# Fitting an antibody to the helical face of a pentatricopeptide repeat protein

The surface this antibody covers is mostly helical, rich in glutamate and lysine, with aromatic and aliphatic side chains among the charges. It belongs to a pentatricopeptide repeat-containing protein from Acereae, of which this sequence may be a single domain.

Target: MEKREVRPNIVTYNVLIDGYGKIDNLEEAKWLFEEMEEKGVRLDTIVYNTLIDGYYKKGNLEEANRQFEEMEKKGVRYDTVTYTTLIDGYDKIGNLEEENRLFKGMEKRGVRPNVVTCNVLIDGYGKKGKLEEAKQLFKEMENIGVRLDTIAYNTLIYEYRKKRT

Starting antibody Fv: VH: EVQLVQSGAEVKKPGASVKVSCKASGFDIADRQMHWVRQRPGQGLEWIGWIDASLSKTMFDPKFQGKARITVDASISTAYLELSRLRSDDTAVYYCSRSPGTYWGQGTLVTVSS VL: AVVMTQTPLSLPVTLGQPASISCKSSQSLVFINGITLFNWFQQRPGQSPKRLIYLVSNRDSGVPDRFSGSGSGTDFTLKISRVEAEDLGVYYCWQRSNSQSTFGQGTKLEIK

Predicted structure:
């Protein structure tokens, strides 16, 4: 029973999707994925993350969310890139409620945040003037072993000074 | 296991509207573009348009813009083609198909006569 | 809008002989990295269309290997190496670009 987890066709389609994102026609990329799905090639987390990133970069966060929901429906596992890409998208439009919902979803699923995840969330809390929540998040990230960098620390200090003035 | 089953033949008068259904089974209809194609008597295939229910997005060939309306009711896994202001030259067989084109409905004859 | 022009529109054949159908697009159909969303469909009398070839040259499941597709850019060809009685019907080329699709006019394959 020699079954491979990664098929050459999946790697090929990741390359095609990367090029397609530069051409601004995600419907044609979806068409290619449908061709592969009909040939029994299962789309994996990497392919879905590529689609989500493509939609996010084109400013279509609504469709990026739809791809996230599709992953769940198809039983495709989320990873740190999946969550962080969406959290960043919501941060750019100032929707902290969705950022926090996605972060809680990360924790519930046991998906580990990274330094980028944390920086985006700290920025989101800072934008809303929620310094206490930003400090609590900083402590939570340190407790789970995420090494926060100078950028995260400086962001928190900047927001704290801003509140004091 | 994928099947597309269309509604039965329709007879309409000029000026009426018609709504053809395409019931999907074996997949989530919101996961694929649902396409509609027309074939007038003795003529070739004409692409009408598609719907992507997950995006709430439709696209039409320009000659059907404003004439055709495509919708999906995902709760009953059914796509619809609605044609308005029917004329005798709208008499045709209407097919549904799902992307990327491997599955087709059986076709629905719409006859428009006075 | 992309126009797909098939030649010939009627192709009389003798069973057992080869057949060739040409399709020409009004503009290049190269999508990305050489990929072209171009199909051939077969329609037997009284039946729904059936996809034979996808992505220019790939046969769908159950399509006999006597069918082959080729081409690039604006020029595409469907070949049947030995025509059988079950191959009679109308053949359509099809393209997708800019979220839109168009069919060729069709080529009727019929007995000489």
């Amino acid at each position: 029973m020699e079954k491979r987890e990664v098929r050459p066709n999946i790697v090929t389609y990741n390359v095609l999707i990367d090029g397609y994102g530069k051409i601004d026609n995600l419907e044609e990329a979806k068409w290619l994925f449908e061709e592969m799905e009909e040939k029994g090639v299962r789309l994996d987390t990497i392919v879905y993350n590529t689609l989500i990133d493509g939609y996010y970069k084109k400013g279509n966060l609504e469709e990026a969310n739809r791809q996230f929901e599709e992953m769940e429906k198809k039983g495709v596992r989320y990873d740190t890139v999946t969550y962080t890409t969406l959290i960043d998208g919501y941060d750019k439009i100032g929707n902290l409620e969705e950022e926090n919902r996605l972060f809680k979803g990360m924790e519930k699923r046991g998906v580990r945040p990274n330094v980028v995840t944390c920086n985006v969330l700290i920025d989101g809390y800072g934008k809303k003037g929620k310094l206490e929540e930003a400090k609590q998040l900083f402590k939570e990230m340190e407790n789970i072993g995420v090494r926060l960098d100078t950028i995260a620390y400086n962001t928190l200090i900047y927001e704290y000074r801003k509140k004091r003035t | 296991e994928v099947q597309l089953v269309q509604s039965g033949a329709e007879v309409k008068k000029p000026g009426a509207s018609v709504k053809v259904s395409c019931k999907a089974s074996g997949f989530d209809i919101a996961d694929r573009q649902m396409h509609w194609v027309r074939q007038r008597p003795g003529q070739g295939l004409e692409w009408i348009g598609w719907i992507d229910a997950s995006l709430s997005k439709t696209m039409f060939d320009p000659k059907f813009q404003g004439k055709a309306r495509i919708t999906v009711d995902a709760s009953i896994s059914t796509a619809y083609l609605e044609l308005s202001r029917l004329r005798s030259d709208d008499t045709a067989v209407y097919y549904c198909s799902r992307s990327p084109g491997t599955y087709w409905g059986q076709g629905t004859l719409v006859t428009v006569s006075s | 809008a992309v126009v797909m022009t098939q030649t010939p529109l009627s192709l009389p054949v003798t069973l057992g002989q080869p057949a060739s159908i040409s399709c020409k697009s009004s503009q290049s159909l190269v999508f990305i990295n050489g990929i072209t969303l171009f199909n051939w469909f077969q329609q037997r009398p009284g039946q729904s269309p059936k996809r034979l070839i996808y992505l220019v040259s790939n046969r769908d499941s159950g399509v006999p290997d006597r069918f082959s597709g080729s081409g690039s850019g604006t020029d595409f060809t469907l070949k049947i190496s030995r025509v059988e009685a079950e191959d009679l019907g109308v053949y359509y080329c099809w393209q997708r670009s800019n979220s839109q699709s168009t069919f060729g006019q069709g080529t009727k394959l019929e007995i000489k």

All structures and binding effects here are computed, and none comes from experiment. Residues marked HC (heavy chain) or LC (light chain) are the antibody's, numbered sequentially along each chain; unmarked residues are the target's. Each trial mutates the incumbent, the best design so far, and is compared with it.

## Trial 1: CDR-H2 and CDR-L1

Problem: What do HC Leu55Ser and LC Val30Leu do?

Solution: Predicted binding is essentially unchanged, so the incumbent stays. HC Leu55 packs against Glu63, whereas serine only grazes Glu63 and Arg66. LC position 30 makes no lasting contact either way. A new hydrogen bond from HC Gln33 to Glu27 may offset the lost packing.

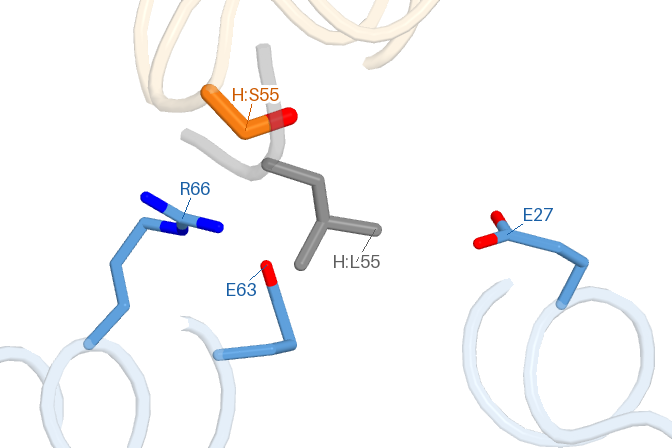
HC Leu55Ser near Glu27, Glu63 and Arg66, with the old side chain gray, the new one orange and target residues blue. The close-ups each come from a single predicted structure, whose polar contacts are dashed; a bond that most other predictions lack is treated as absent in the text.

## Trial 2: CDR-H3

Problem: How do HC Arg98Asn and HC Tyr103Arg fare?

Solution: They are predicted to impair binding severely. HC Arg98 forms a salt bridge with Glu38, which HC Tyr103 only brushes. Neutral asparagine cannot replace that charge pairing, and the new arginine apparently fails to compensate, though the variant cannot be placed reliably.

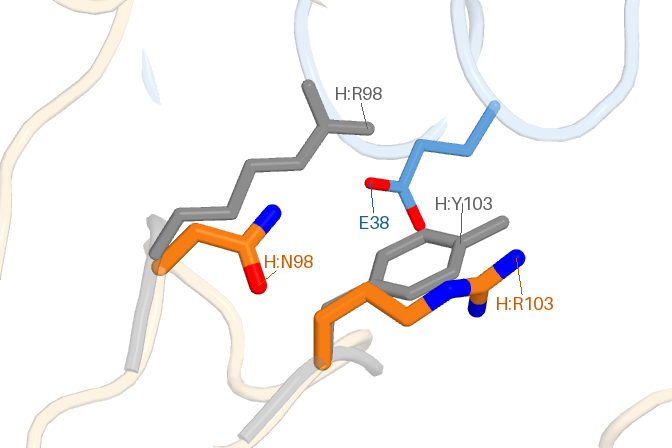
HC Arg98Asn and HC Tyr103Arg beside Glu38, overlaid on the incumbent's pose.

## Trial 3: CDR-H1 and CDR-H3

Problem: What follows from HC Arg32Asn with HC Ser99Leu?

Solution: The variant comes out far behind in the prediction. HC Arg32 lies against Glu34 and pairs with Glu37 and Glu38, while HC Ser99 hydrogen-bonds to Glu34. Removing a positive charge and a hydroxyl probably suits this acidic patch poorly, but no dependable pose emerges to confirm it.

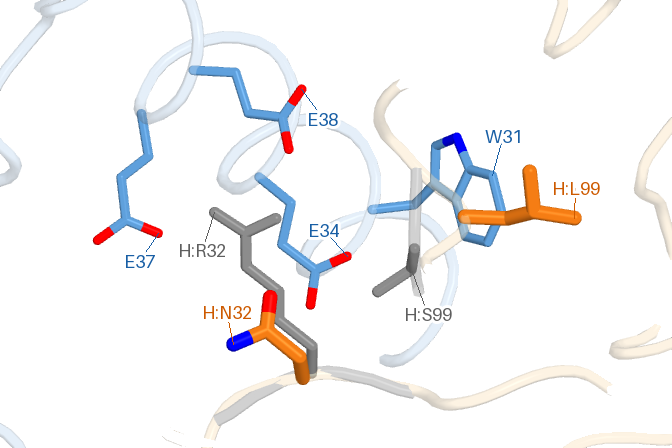
HC Arg32Asn and HC Ser99Leu near Trp31, Glu34, Glu37 and Glu38, overlaid on the incumbent's pose.

## Trial 4: CDR-H3 and the LC framework

Problem: Where do HC Arg98Pro and LC Tyr54Phe leave the design?

Solution: It is less likely to bind, by the model. Proline gives up the Glu38 salt bridge and constrains the backbone. Phenylalanine keeps the ring that LC Tyr54 rests on Glu35 and Lys39, so proline is the likelier cause, although the variant's pose is uncertain.

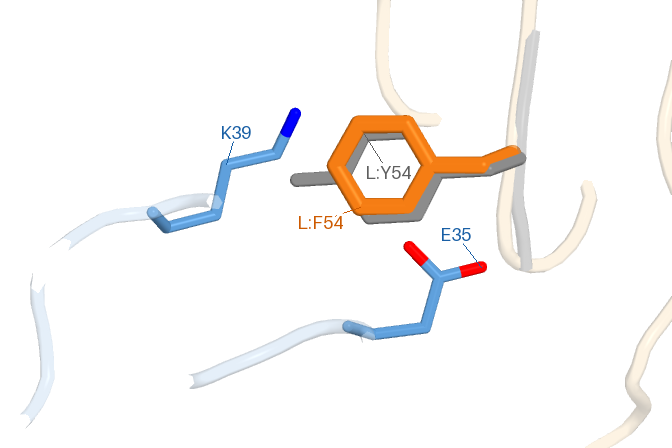
LC Tyr54Phe beside Glu35 and Lys39, overlaid on the incumbent's pose.

## Trial 5: CDR-H1 and CDR-H2

Problem: What happens with HC Asp31Lys and HC Ser54Gln?

Solution: The pair is predicted to improve binding and becomes the incumbent. HC Asp31 pairs with Lys73 but sits near the like-charged Glu70. Lysine trades both for light contact with Glu34 and Glu70.

HC Ser54 contacts Arg66, whereas the longer glutamine hydrogen-bonds to Lys30 and Glu63. Relieved repulsion and new polar contacts could each help, even though HC Asp28 also loses its salt bridge to Lys73.

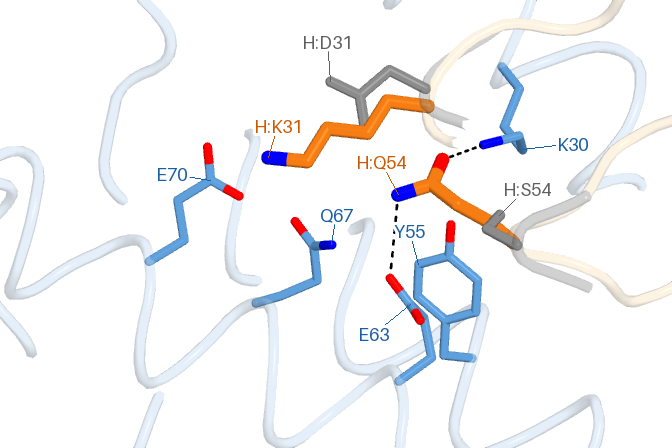
HC Ser54Gln and HC Asp31Lys among Lys30, Tyr55, Glu63, Gln67 and Glu70, with the old binder overlaid on the new pose.

## Trial 6: CDR-H3

Problem: How does the model judge HC Ser99His with HC Gly101Asn?

Solution: It predicts impaired binding. Histidine exchanges serine's hydrogen bond to Glu34 for bonding to Trp31 and packing on both, but neighboring HC Pro100 loses its hold on those same residues. The larger ring may be crowding the loop. HC position 101 has no stable contact before or after.

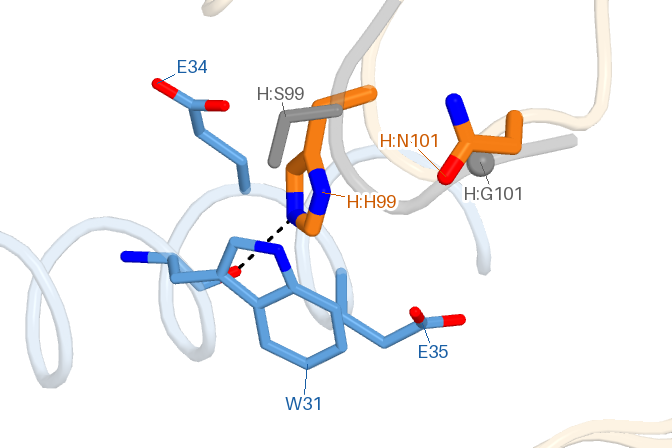
HC Ser99His and HC Gly101Asn near Trp31, Glu34 and Glu35.

## Trial 7: CDR-H2 and CDR-L1

Problem: What comes of HC Ala53Gln, LC Val30Leu, LC Gly34Leu and LC Thr36Pro?

Solution: This set comes out ahead in the prediction and is carried forward. LC Gly34 has no steady contact, but leucine reaches Leu16, Gly19 and Tyr20, a natural setting for a hydrophobic side chain. HC His35 and HC Ser99 also gain packing on Trp31. The other mutated positions stay off the target, yet may shape their loops, so the credit cannot be assigned.

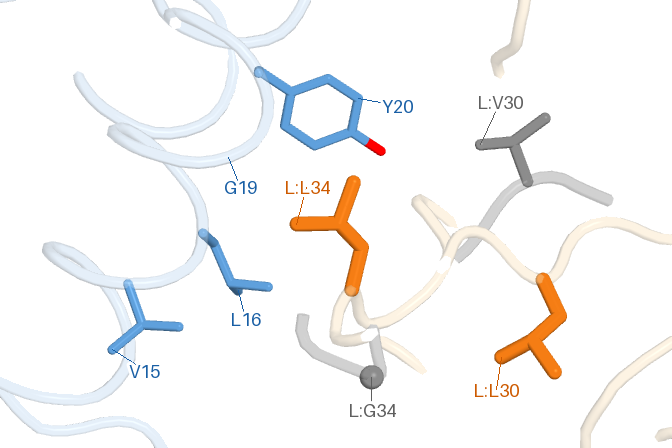
LC Gly34Leu and LC Val30Leu, shown with Val15, Leu16, Gly19 and Tyr20.

## Trial 8: CDR-H1, CDR-L2 and CDR-L3

Problem: How do HC Arg32His, LC Ser61Trp, LC Arg96Lys and LC Ser99His perform?

Solution: By the model, the variant is much less likely to bind. HC Arg32 pairs with Glu37 and Glu38, and LC Arg96 pairs with Glu28 while lying on Trp31. LC Ser99 hydrogen-bonds to Glu27 and Glu28, and LC Ser61 skims Lys39. Disturbing so much polar contact plausibly hurts, but without a trustworthy pose the cause stays open.

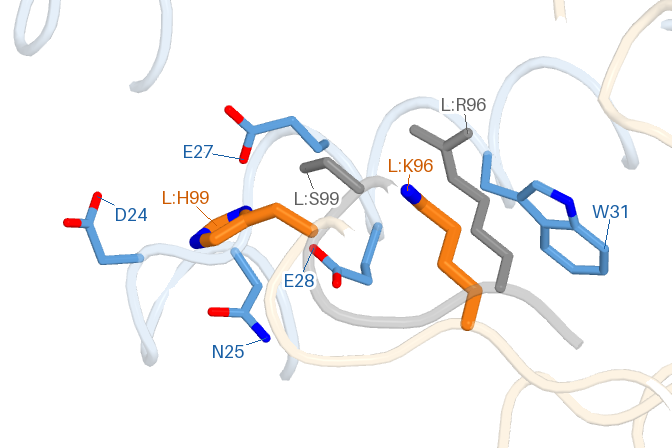
LC Arg96Lys and LC Ser99His near Asp24, Asn25, Glu27, Glu28 and Trp31.

## Trial 9: CDR-H1, CDR-L1 and CDR-L3

Problem: What is the effect of HC His35Leu, LC Leu34Asn, LC Leu37Gly and LC Arg96Trp?

Solution: Predicted binding is greatly impaired. LC Asn34 abandons the patch around Tyr20, and LC Gly37 loses leucine's packing on Glu28, Trp31 and Leu32. HC Leu35 and LC Trp96 still meet Trp31, but the Glu28 salt bridge disappears. Lost hydrophobic cover and lost charge pairing probably both contribute.

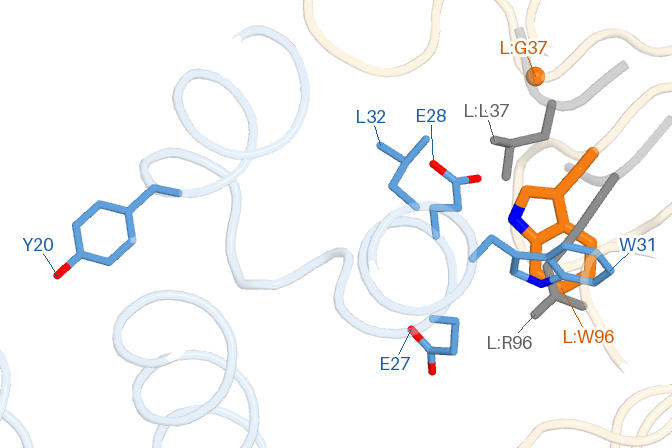
LC Arg96Trp and LC Leu37Gly near Tyr20, Glu27, Glu28, Trp31 and Leu32.

## Trial 10: CDR-H2 and CDR-H3

Problem: What do HC Leu55Ile and HC Ser99Gly change?

Solution: The prediction puts this pair far behind. HC Leu55 now nestles among Leu26, Glu27, Lys30 and Tyr55, while isoleucine, which branches closer to the backbone, keeps only Glu27 and Tyr55. Glycine gives up the Glu34 hydrogen bond and most contact with Trp31. Both sites seem to fit more loosely.

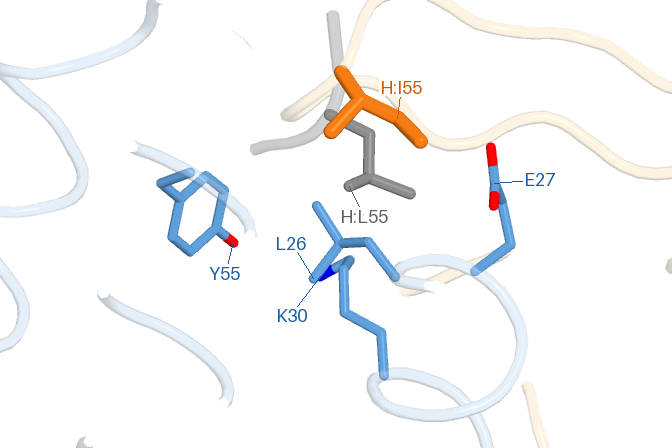
HC Leu55Ile among Leu26, Glu27, Lys30 and Tyr55.

## Trial 11: CDR-H1 and CDR-H3

Problem: How does HC Lys31Arg fare alongside HC Ser99Gly?

Solution: Together they are predicted to impair binding. HC Lys31 forms a salt bridge with Glu70 in the incumbent, but arginine ends up near the like-charged Arg66. Glycine again leaves Trp31 and Glu34 with little contact, so either mutation could be responsible.

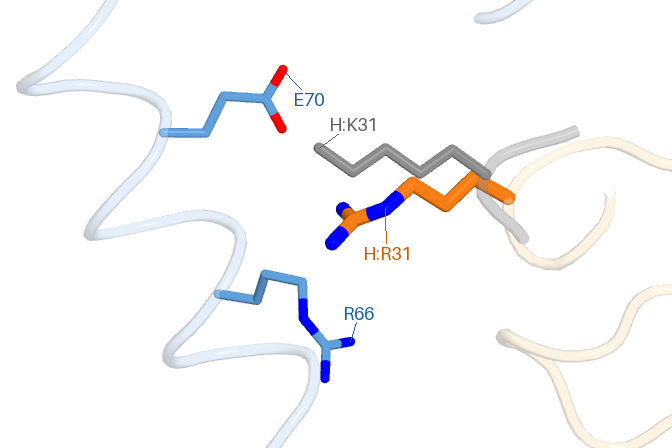
HC Lys31Arg with Arg66 and Glu70.

## Trial 12: CDR-L2 and CDR-L3

Problem: What results from LC Asp60Ser and LC Arg96Lys?

Solution: The design comes out behind in the prediction. Serine drops the salt bridge to Lys39. LC Lys96 stays on Trp31 but no longer pairs with Glu28, suggesting that arginine's reach and shape matter as well as its charge. A new hydrogen bond from LC Tyr54 to Lys39 apparently does not make up the difference.

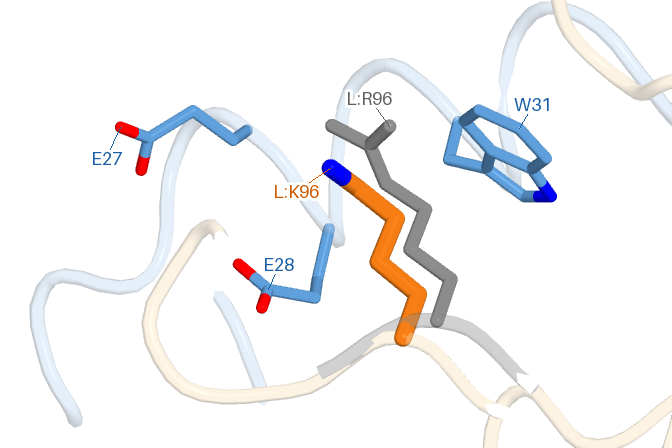
LC Arg96Lys near Glu27, Glu28 and Trp31.

## Trial 13: CDR-H1, CDR-H3, CDR-L2 and CDR-L3

Problem: Where do HC His35Ile, HC Arg98His, LC Asn58Ile and LC Trp94Phe lead?

Solution: The model finds binding far less likely. HC Ile35 and LC Phe94 keep their predecessors' contact with Trp31, and LC Ile58 remains on Pro8. The clearest change is at HC position 98, where shorter, mostly neutral histidine loses the Glu38 salt bridge. HC Arg32 also lets go of Glu37, so weakened charge pairing is a plausible cause.

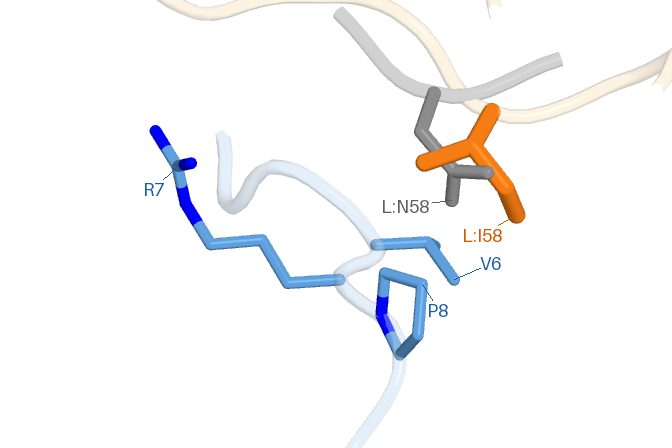
LC Asn58Ile beside Val6, Arg7 and Pro8.

## Trial 14: CDR-H2 and CDR-H3

Problem: What do HC Ser56Gln and HC Gly101Asn bring?

Solution: They are predicted to improve binding, giving a new incumbent. Neither original residue has a steady contact; glutamine now grazes Asn60 and asparagine grazes Trp31. HC Gln54 gains a backbone hydrogen bond with Asn60, but that also appears in some losing variants, so contacts explain little here. The result does suggest that histidine was the larger burden in trial 6.

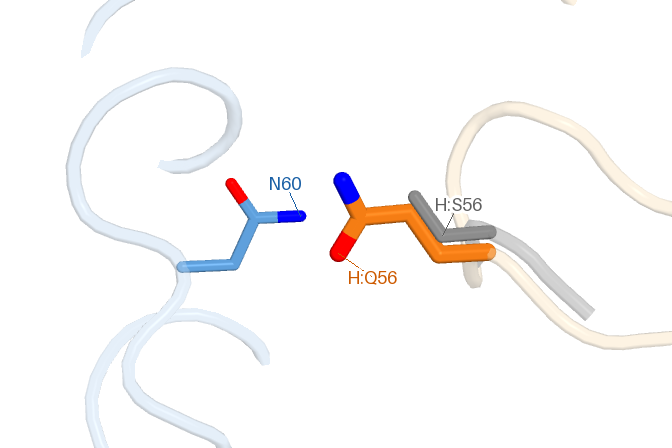
HC Ser56Gln beside Asn60.

## Trial 15: CDR-H1, CDR-H3 and CDR-L1

Problem: How do HC Lys31Arg, HC Ser99Lys, HC Tyr103Trp and LC Leu34Asp turn out?

Solution: They fall far behind in the prediction. HC Arg31 pairs with Glu37 instead of Glu70. HC Lys99 turns serine's Glu34 hydrogen bond into a salt bridge, and HC Trp103 hydrogen-bonds to Glu38, where tyrosine packed. However, HC Arg32 and HC Thr102 lose their bonds to Glu38, and charged LC Asp34 leaves the hydrophobic patch. The new bonds seem to come at the expense of established contacts.

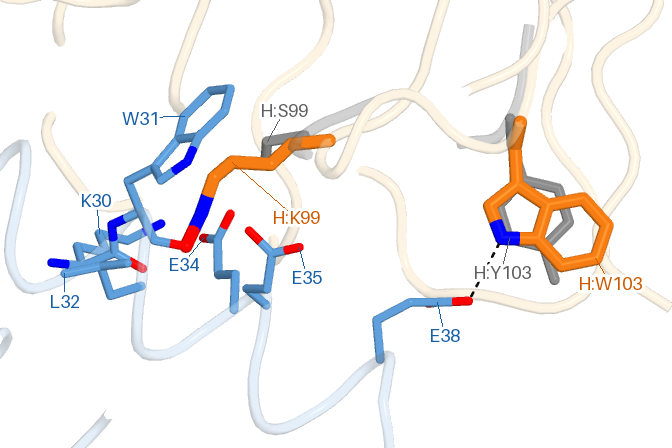
HC Ser99Lys and HC Tyr103Trp near Lys30, Trp31, Leu32, Glu34, Glu35 and Glu38.

## What this target wants

The best design is the incumbent from trial 14. It carries HC Asp31Lys, Ala53Gln, Ser54Gln, Ser56Gln and Gly101Asn, plus LC Val30Leu, Gly34Leu and Thr36Pro. It comes out far ahead of the start in predicted binding, with moderate confidence in the modelled interface.

Final antibody Fv: VH: EVQLVQSGAEVKKPGASVKVSCKASGFDIAKRQMHWVRQRPGQGLEWIGWIDQQLQKTMFDPKFQGKARITVDASISTAYLELSRLRSDDTAVYYCSRSPNTYWGQGTLVTVSS VL: AVVMTQTPLSLPVTLGQPASISCKSSQSLLFINLIPLFNWFQQRPGQSPKRLIYLVSNRDSGVPDRFSGSGSGTDFTLKISRVEAEDLGVYYCWQRSNSQSTFGQGTKLEIK

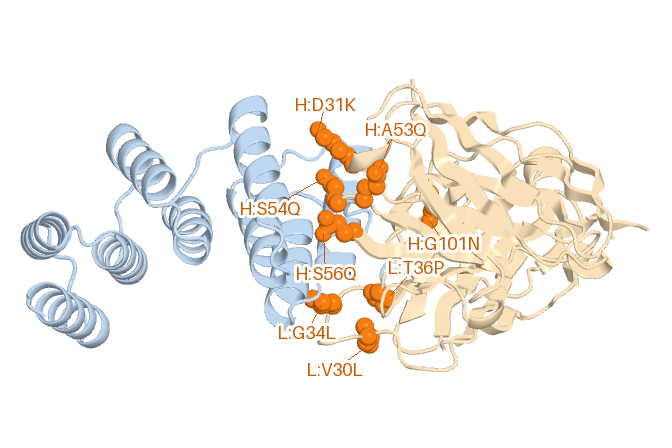
The final complex, with the target pale blue, the binder pale orange and side chains that differ from the start as orange spheres.

Because mutations came in groups, individual preferences are inferences. The predictions favor positive charges facing the glutamates: HC Arg32 at Glu37 and Glu38, HC Arg98 at Glu38, LC Arg96 at Glu28 and HC Lys31 at Glu70. In return, HC Asp52 and LC Asp60 meet Lys30 and Lys39, while neutral HC Gln54 spans Lys30 and Glu63.

They also favor close packing around Trp31, supplied by HC His35, HC Pro100, LC Leu37 and LC Trp94. Leucine suits LC position 34 on the Leu16, Gly19 and Tyr20 patch and, in the later pose, HC position 55 beside Leu26. HC position 99 appears to need small, polar serine, since every variant with a larger residue or glycine there falls behind.

The predictions argue against replacing the interface arginines, even with lysine at LC position 96, making LC position 34 polar, or adding bulk that displaces neighboring contacts.